Edits to a minibinder against a LuxR family response regulator

The target is a DNA-binding response regulator of the LuxR family, from Alphaproteobacteria.

Target sequence: MALEKLISIIDDDDSLRVALVGLVRSLGYRASGFSSAEEFLAAGGGAGSACVVTDIQMPGLSGIELKQRLVEGGCHAPVIMITARNEADLHERARASGAHCVLKKPFAPDALIDCLERALAS

Starting binder sequence: SDEELIQAEYEALEAEQDGLAERIRKEKKDDPEAIDILERNLKNFAAFKKANPGNKVLQIDFLGFLIHMSKVILQ

Here is the predicted structure of the unmutated complex.
């Protein structure tokens, strides 16, 4: 209770980012939203994040590139990646990158809840 | 009051989601993946409301996600 886990959410789509922050908070987590991978890294990156949820296709650094930067910086928080509909090759590349979960839009809350619970179960 | 504003926001979002659900059932009736996501959204929300009775702030946040995904289905 006192040390609620922080979920960091990176998505350049303002509407989806707000919706994800809201959903994650509704589940009892702390959440912080960032509009780009660069903004997230500038704010301290994965330090303090229990889990990182990131879209794959973003201007600048992609979600896959962000995960690589986090690993290179010593952050090993689980990364959940979100991909657009009909992006099968990106989905496979995300899984090959070691993402904890890869979610294809649209998805229901239970898919994200399951990913988060598994990621946070040490 | 804050309670009146929260209740009004909840009702507006619930009405929006109901309208989106009706549109999905009509426009995506031949898309079983779309219908599956919609039905799971609705089942997830019903369970969430039962687990969090009277907590409209949490319900608003959850419902906002459902509305977003409903709009993605329709795109």
């Amino acid at each position: 209770m006192a040390l609620e886990k922080l979920i960091s959410i990176i998505d350049d789509d303002d509407s989806l980012r707000v919706a994800l922050v809201g959903l994650v908070r509704s589940l009892g987590y702390r959440a912080s939203g960032f509009s780009s991978a660069e903004e997230f890294l500038a704010a301290g990156g994965g330090a303090g994040s229990a889990c990182v949820v990131t879209d794959i296709q973003m201007p600048g650094l992609s979600g896959i590139e962000l995960k690589q930067r986090l690993v290179e910086g010593g952050c090993h928080a689980p990364v959940i990646m979100i991909t657009a509909r009909n992006e099968a090759d990106l989905h496979e590349r995300a899984r090959a990158s070691g993402a904890h979960c890869v979610l294809k839009k649209p998805f229901a809350p239970d898919a994200l809840i399951d990913c988060l619970e598994r990621a946070l179960a040490s | 009051s804050d309670e009146e504003l929260i209740q009004a926001e909840y009702e507006a979002l619930e009405a929006e989601q109901d309208g989106l659900a009706e549109r999905i059932r009509k426009e995506k009736k031949d898309d079983p993946e779309a219908i599956d996501i919609l039905e799971r959204n609705l089942k997830n929300f019903a369970a969430f409301k039962k687990a969090n009775p009277g907590n409209k702030v949490l319900q608003i946040d959850f419902l906002g996600f459902l509305i977003h995904m409903s709009k993605v289905i329709l795109q």

All structures and effects on binding described here are computed predictions, not laboratory measurements.

Problem: What happens when the binder's third helix takes the edit phenylalanine 62 to tyrosine?

Solution: The mutant is predicted to bind far worse than the start. Both rings rest on the target's Leu23 and Pro109, a nonpolar spot that probably suits the added hydroxyl poorly. Binder Asn44 also loses its contact with target Pro109 and its hydrogen bond to the backbone of target Asp110.

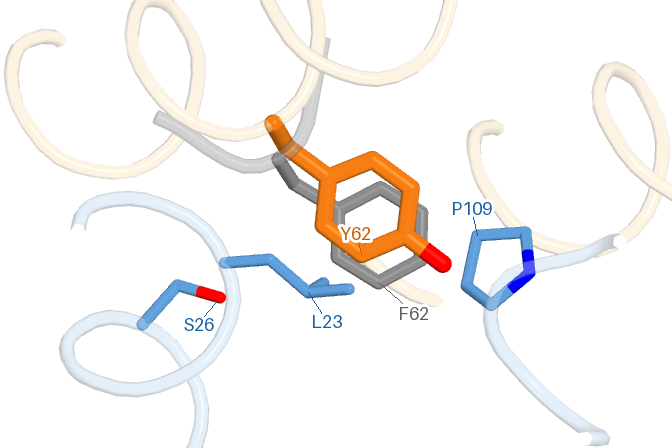
Phenylalanine 62 to tyrosine, with the old side chain gray, the new one orange, and target Leu23, Ser26 and Pro109 blue. The close-ups each come from a single predicted structure, whose polar contacts are dashed; the description keeps to bonds found in a majority of the models.

Problem: What does reversing a charge in the second helix, arginine 40 to glutamate, do?

Solution: It is predicted to destabilize the complex severely. Arginine lies against target Ala108 and forms a salt bridge with target Asp110. Glutamate cannot be placed reliably, but would plausibly repel that aspartate.

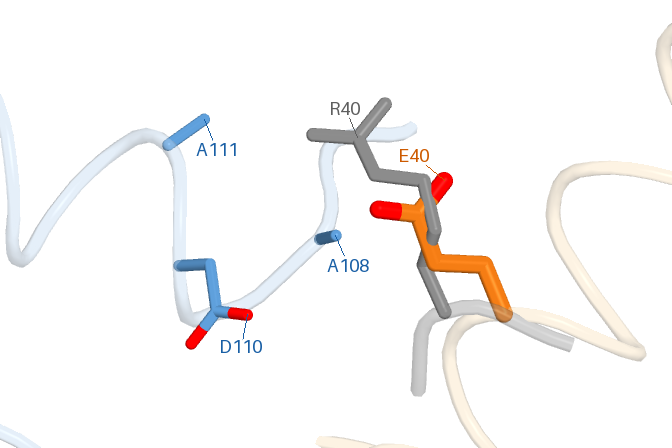
Arginine 40 to glutamate, with target Ala108, Asp110 and Ala111.

Problem: How does tyrosine 10 to leucine, in the first helix, fare?

Solution: It comes out ahead in the prediction and becomes the running best. Neither residue holds a lasting contact with the target, so the effect is presumably indirect, perhaps through the binder's own packing. Binder Asn44 gains a further hydrogen bond to target Asp110.

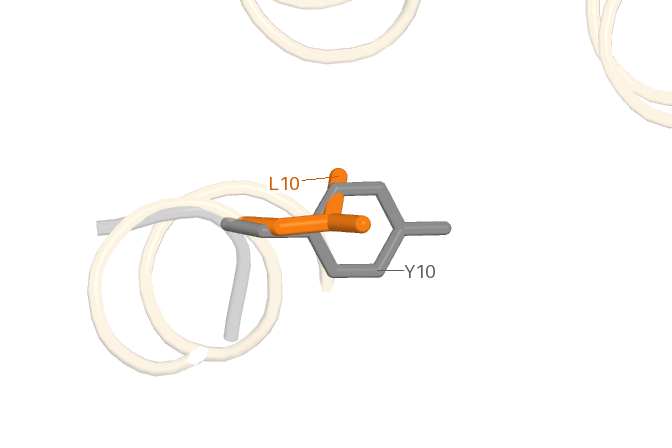
Tyrosine 10 to leucine, with no target residue near enough to draw.

Problem: What follows from phenylalanine 65 to histidine, in the third helix?

Solution: This edit is predicted to weaken binding greatly. Phenylalanine covers target Ala19, Leu20, Leu23, Phe107 and Pro109. The smaller, polar histidine hydrogen bonds to the Phe107 backbone but gives up Ala19 and Leu20, and binder Asn44 loses its added hydrogen bond. Nonpolar coverage seems worth more here than a polar link.

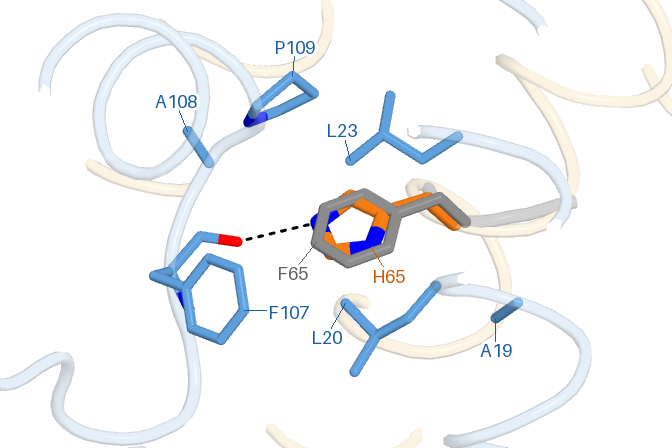
Phenylalanine 65 to histidine, among target Ala19, Leu20, Leu23, Phe107, Ala108 and Pro109.

Problem: And a shorter side chain earlier in that helix, leucine 58 to alanine?

Solution: The mutant is predicted to bind better, and the edit is carried forward. Both residues touch target Ser26, so the contacts do not explain the gain. A small polar serine may have little use for leucine's bulk.

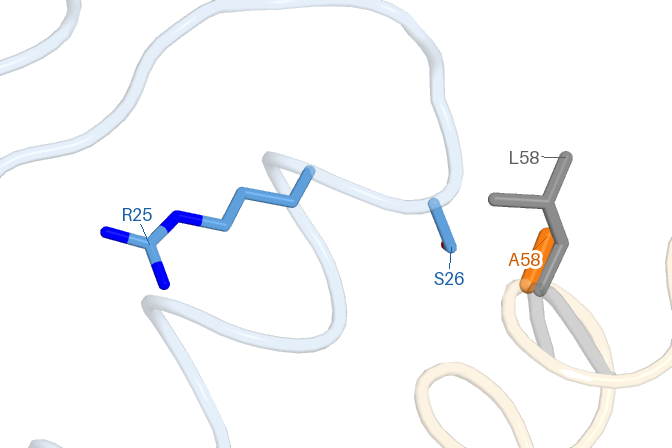
Leucine 58 to alanine, beside target Arg25 and Ser26.

Problem: Where does asparagine 41 to aspartate, in the second helix, land?

Solution: It comes out about level in the prediction and is not kept. Asparagine sits against target Ala108, whereas the charged aspartate only grazes Ala108 and Pro109. Binder Asn44 loses its bond to the target Asp110 backbone, at no evident net cost.

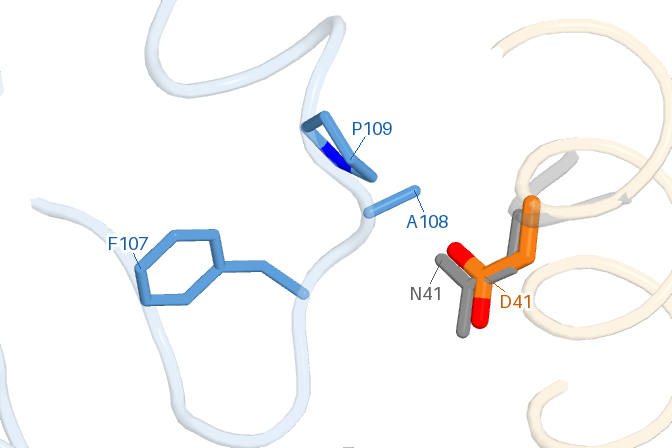
Asparagine 41 to aspartate, near target Phe107, Ala108 and Pro109.

Problem: What about exchanging rings in the third helix, histidine 68 to phenylalanine?

Solution: Predicted binding is about the same, so histidine stays. Either ring lies on target Ser15, Leu16 and Ala19, which suggests that this patch accepts polar and nonpolar rings alike.

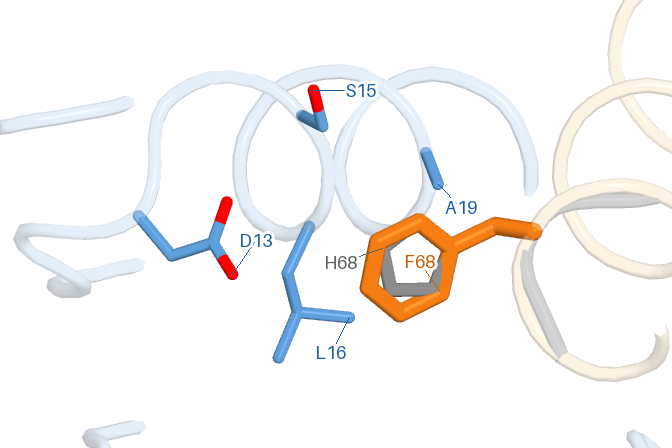
Histidine 68 to phenylalanine, with target Asp13, Ser15, Leu16 and Ala19.

Problem: How does the complex respond to asparagine 44 to isoleucine, in the binder's second helix?

Solution: The mutant comes out far behind in the prediction. Asparagine touches target Pro109 and Asp110, hydrogen bonding to the aspartate's backbone and side chain. Isoleucine touches both residues but cannot make those bonds, a likely cause of the drop. The salt bridge from binder Glu33 to target Lys104 also disappears.

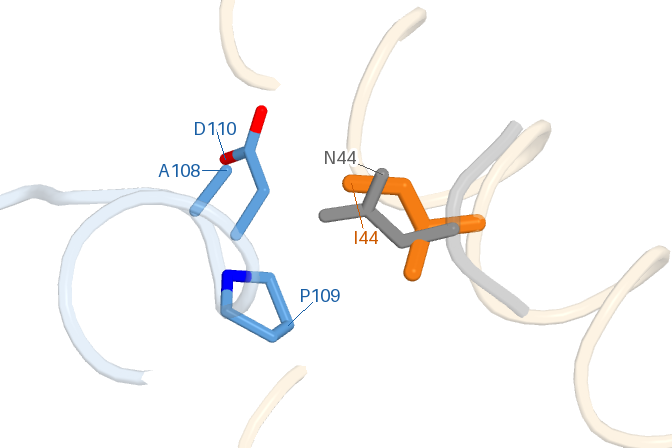
Asparagine 44 to isoleucine, facing target Ala108, Pro109 and Asp110.

Problem: What is the effect of arginine 40 to proline?

Solution: It is predicted to weaken binding sharply. The salt bridge to target Asp110 is gone, and proline hardly reaches target Ala108. Lacking a backbone amide hydrogen, it may also distort the helix. Binder Asn44 loses a hydrogen bond to Asp110, while binder Glu33 picks up a contact with target Arg85.

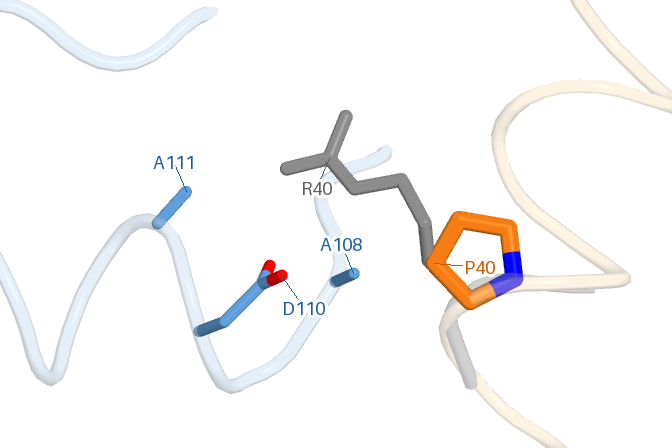
Arginine 40 to proline, with target Ala108, Asp110 and Ala111.

Problem: How does a large ring bearing a hydroxyl do, with asparagine 44 to tyrosine?

Solution: This mutant is predicted to bind much worse. Tyrosine still meets target Asp110, but without the hydrogen bonds or the contact with target Pro109, probably because its hydroxyl lies too far out. Binder Phe65 gains a contact with target Ala108, which evidently does not compensate.

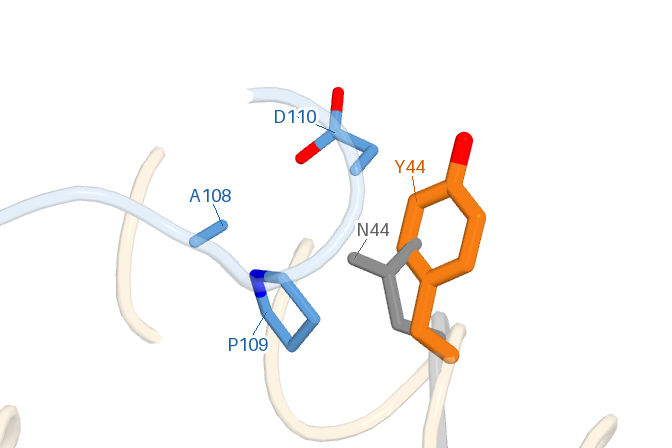
Asparagine 44 to tyrosine, beside target Ala108, Pro109 and Asp110.

Problem: And a smaller polar ring, asparagine 44 to histidine?

Solution: The edit is predicted to destabilize the complex greatly. Histidine likewise touches target Asp110 without bonding to it and lets go of target Pro109. Polarity alone seems insufficient without the amide's geometry.

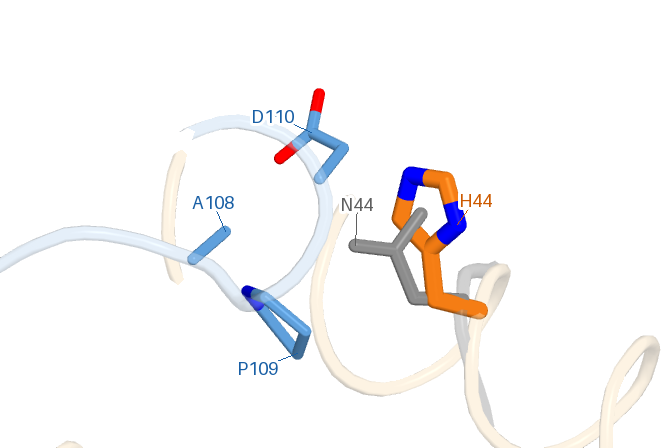
Asparagine 44 to histidine, near target Ala108, Pro109 and Asp110.

Problem: What comes of removing a charge from the second helix, glutamate 33 to asparagine?

Solution: Predicted binding hardly moves, and the running best stands. The salt bridge to target Lys104 is lost with nothing lasting in its place, and binder Asn41 slips off target Ala108. That bridge appears dispensable, perhaps because water competes for its charges.

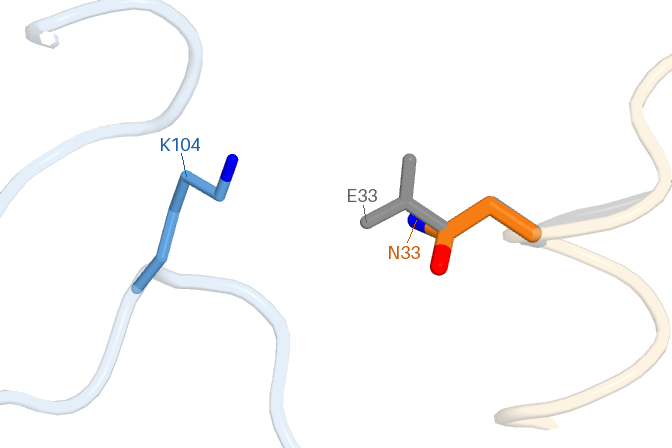
Glutamate 33 to asparagine, with target Lys104.

Problem: How does aspartate 61 to leucine, in the third helix, compare?

Solution: It roughly ties the running best in the prediction and is set aside. Both residues lie over target Gly22, which has no side chain and so may have little preference between charged and nonpolar neighbors.

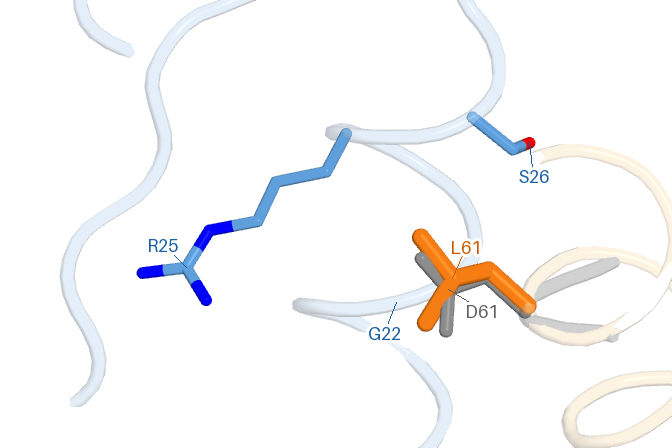
Aspartate 61 to leucine, near target Gly22, Arg25 and Ser26.

Problem: What does asparagine 41 to serine do?

Solution: It is predicted to strengthen binding and joins the running best. Serine only brushes target Ala108 and Pro109, where asparagine rested on Ala108, and binder Ile37 now reaches that alanine. Aspartate loosens the same contact without benefit, so serine's small, neutral side chain may be what lets Ile37 settle in.

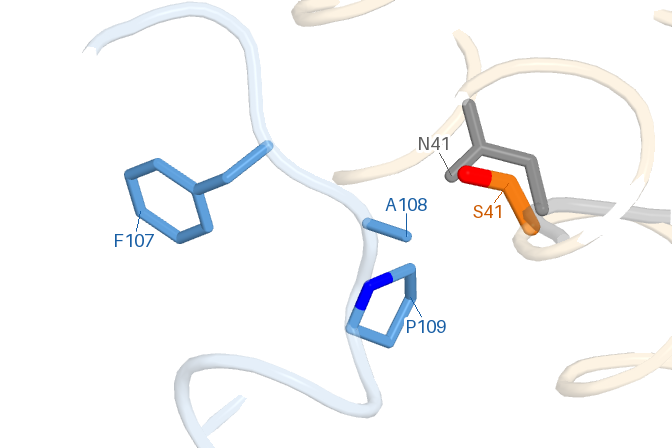
Asparagine 41 to serine, with target Phe107, Ala108 and Pro109.

Problem: Further along the second helix, what about phenylalanine 48 to isoleucine?

Solution: The prediction is essentially unchanged, and phenylalanine stays. The ring leans on target Ser26, while isoleucine merely skims Ser26 and Leu27. Binder Phe62 now touches Ser26 and binder His68 hydrogen bonds to target Ser15, possibly offsetting the loss.

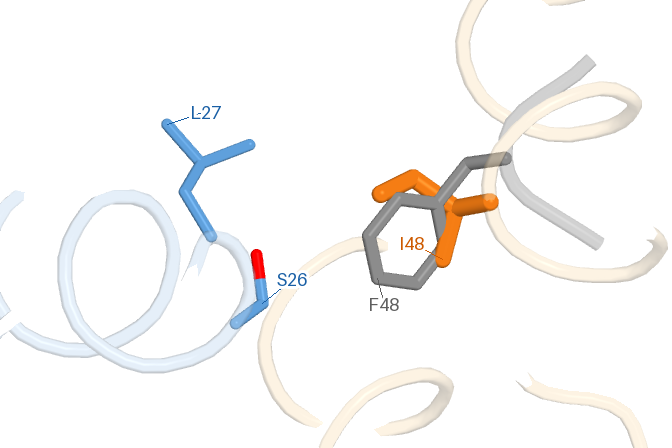
Phenylalanine 48 to isoleucine, beside target Ser26 and Leu27.

Problem: How does a nonpolar residue of similar shape fare, with asparagine 44 to leucine?

Solution: It comes out behind in the prediction. Leucine keeps the contacts with target Pro109 and Asp110 but forfeits the hydrogen bonds, though binder His68 gains one to target Ser15. Its resemblance to asparagine may explain why the setback is milder than for the other replacements here.

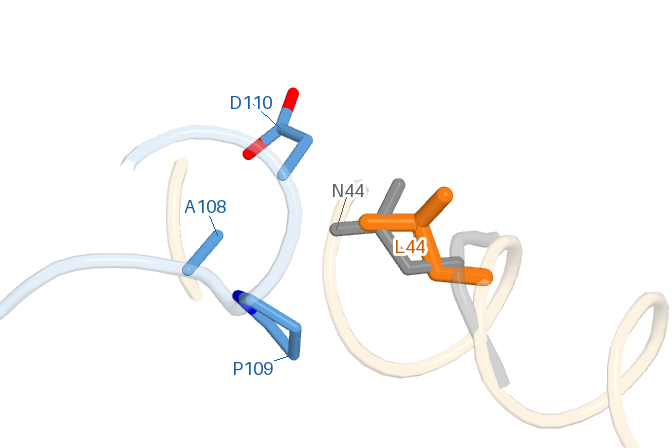
Asparagine 44 to leucine, facing target Ala108, Pro109 and Asp110.

Problem: What results from leucine 66 to valine, in the third helix?

Solution: The mutant is predicted to bind about equally well and is not adopted. The shorter valine still reaches target Pro109, apparently supplying enough nonpolar contact.

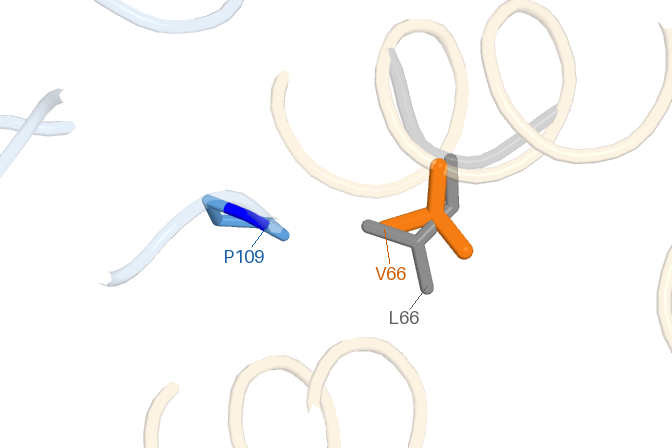
Leucine 66 to valine, with target Pro109.

Problem: Where does phenylalanine 48 to leucine fall?

Solution: It draws about even in the prediction, leaving the running best in place. Leucine preserves the contact with target Ser26, which binder Phe62 now touches too, so an aromatic ring seems optional here.

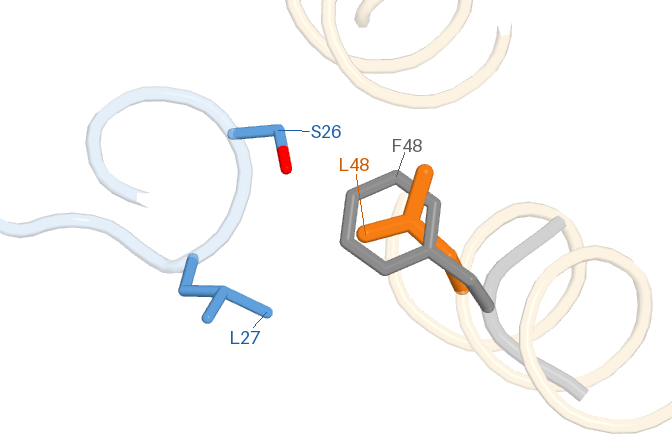
Phenylalanine 48 to leucine, near target Ser26 and Leu27.

The best design overall combines tyrosine 10 to leucine, leucine 58 to alanine and asparagine 41 to serine, and is predicted to bind far better than the start, with a confidently modelled interface.

Final binder sequence: SDEELIQAELEALEAEQDGLAERIRKEKKDDPEAIDILERSLKNFAAFKKANPGNKVAQIDFLGFLIHMSKVILQ

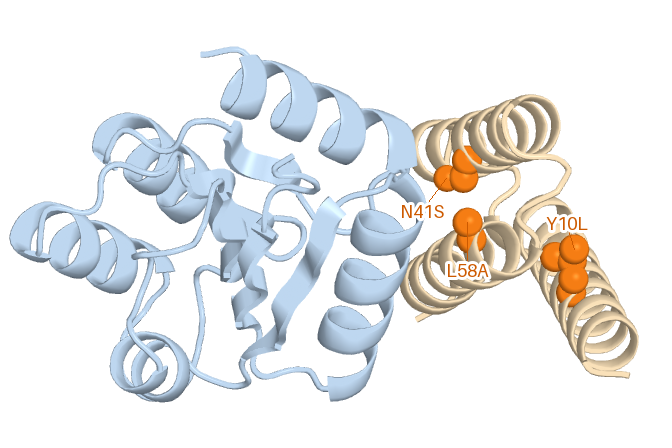
The whole final complex, with the target pale blue, the binder pale orange, and side chains that differ from the start as orange spheres.

Against this target, the predictions favor a nonpolar center beside a precise polar anchor. Binder Phe62 and Phe65 cover the surface around target Leu23 and Pro109, while binder Arg40 and Asn44 hold target Asp110 through a positive charge and a short amide. Binder Ile37, Met69, Val72 and Ile73 gather around target Pro106, though no mutant tests them.

The predictions also favor small residues at binder positions 41 and 58 and leucine at 10, and they tolerate the alternatives tried at 33, 48, 61, 66 and 68. They argue against polar rings at 62 or 65, an acid or proline at 40, and any replacement at 44 that sacrifices its hydrogen bonds to target Asp110.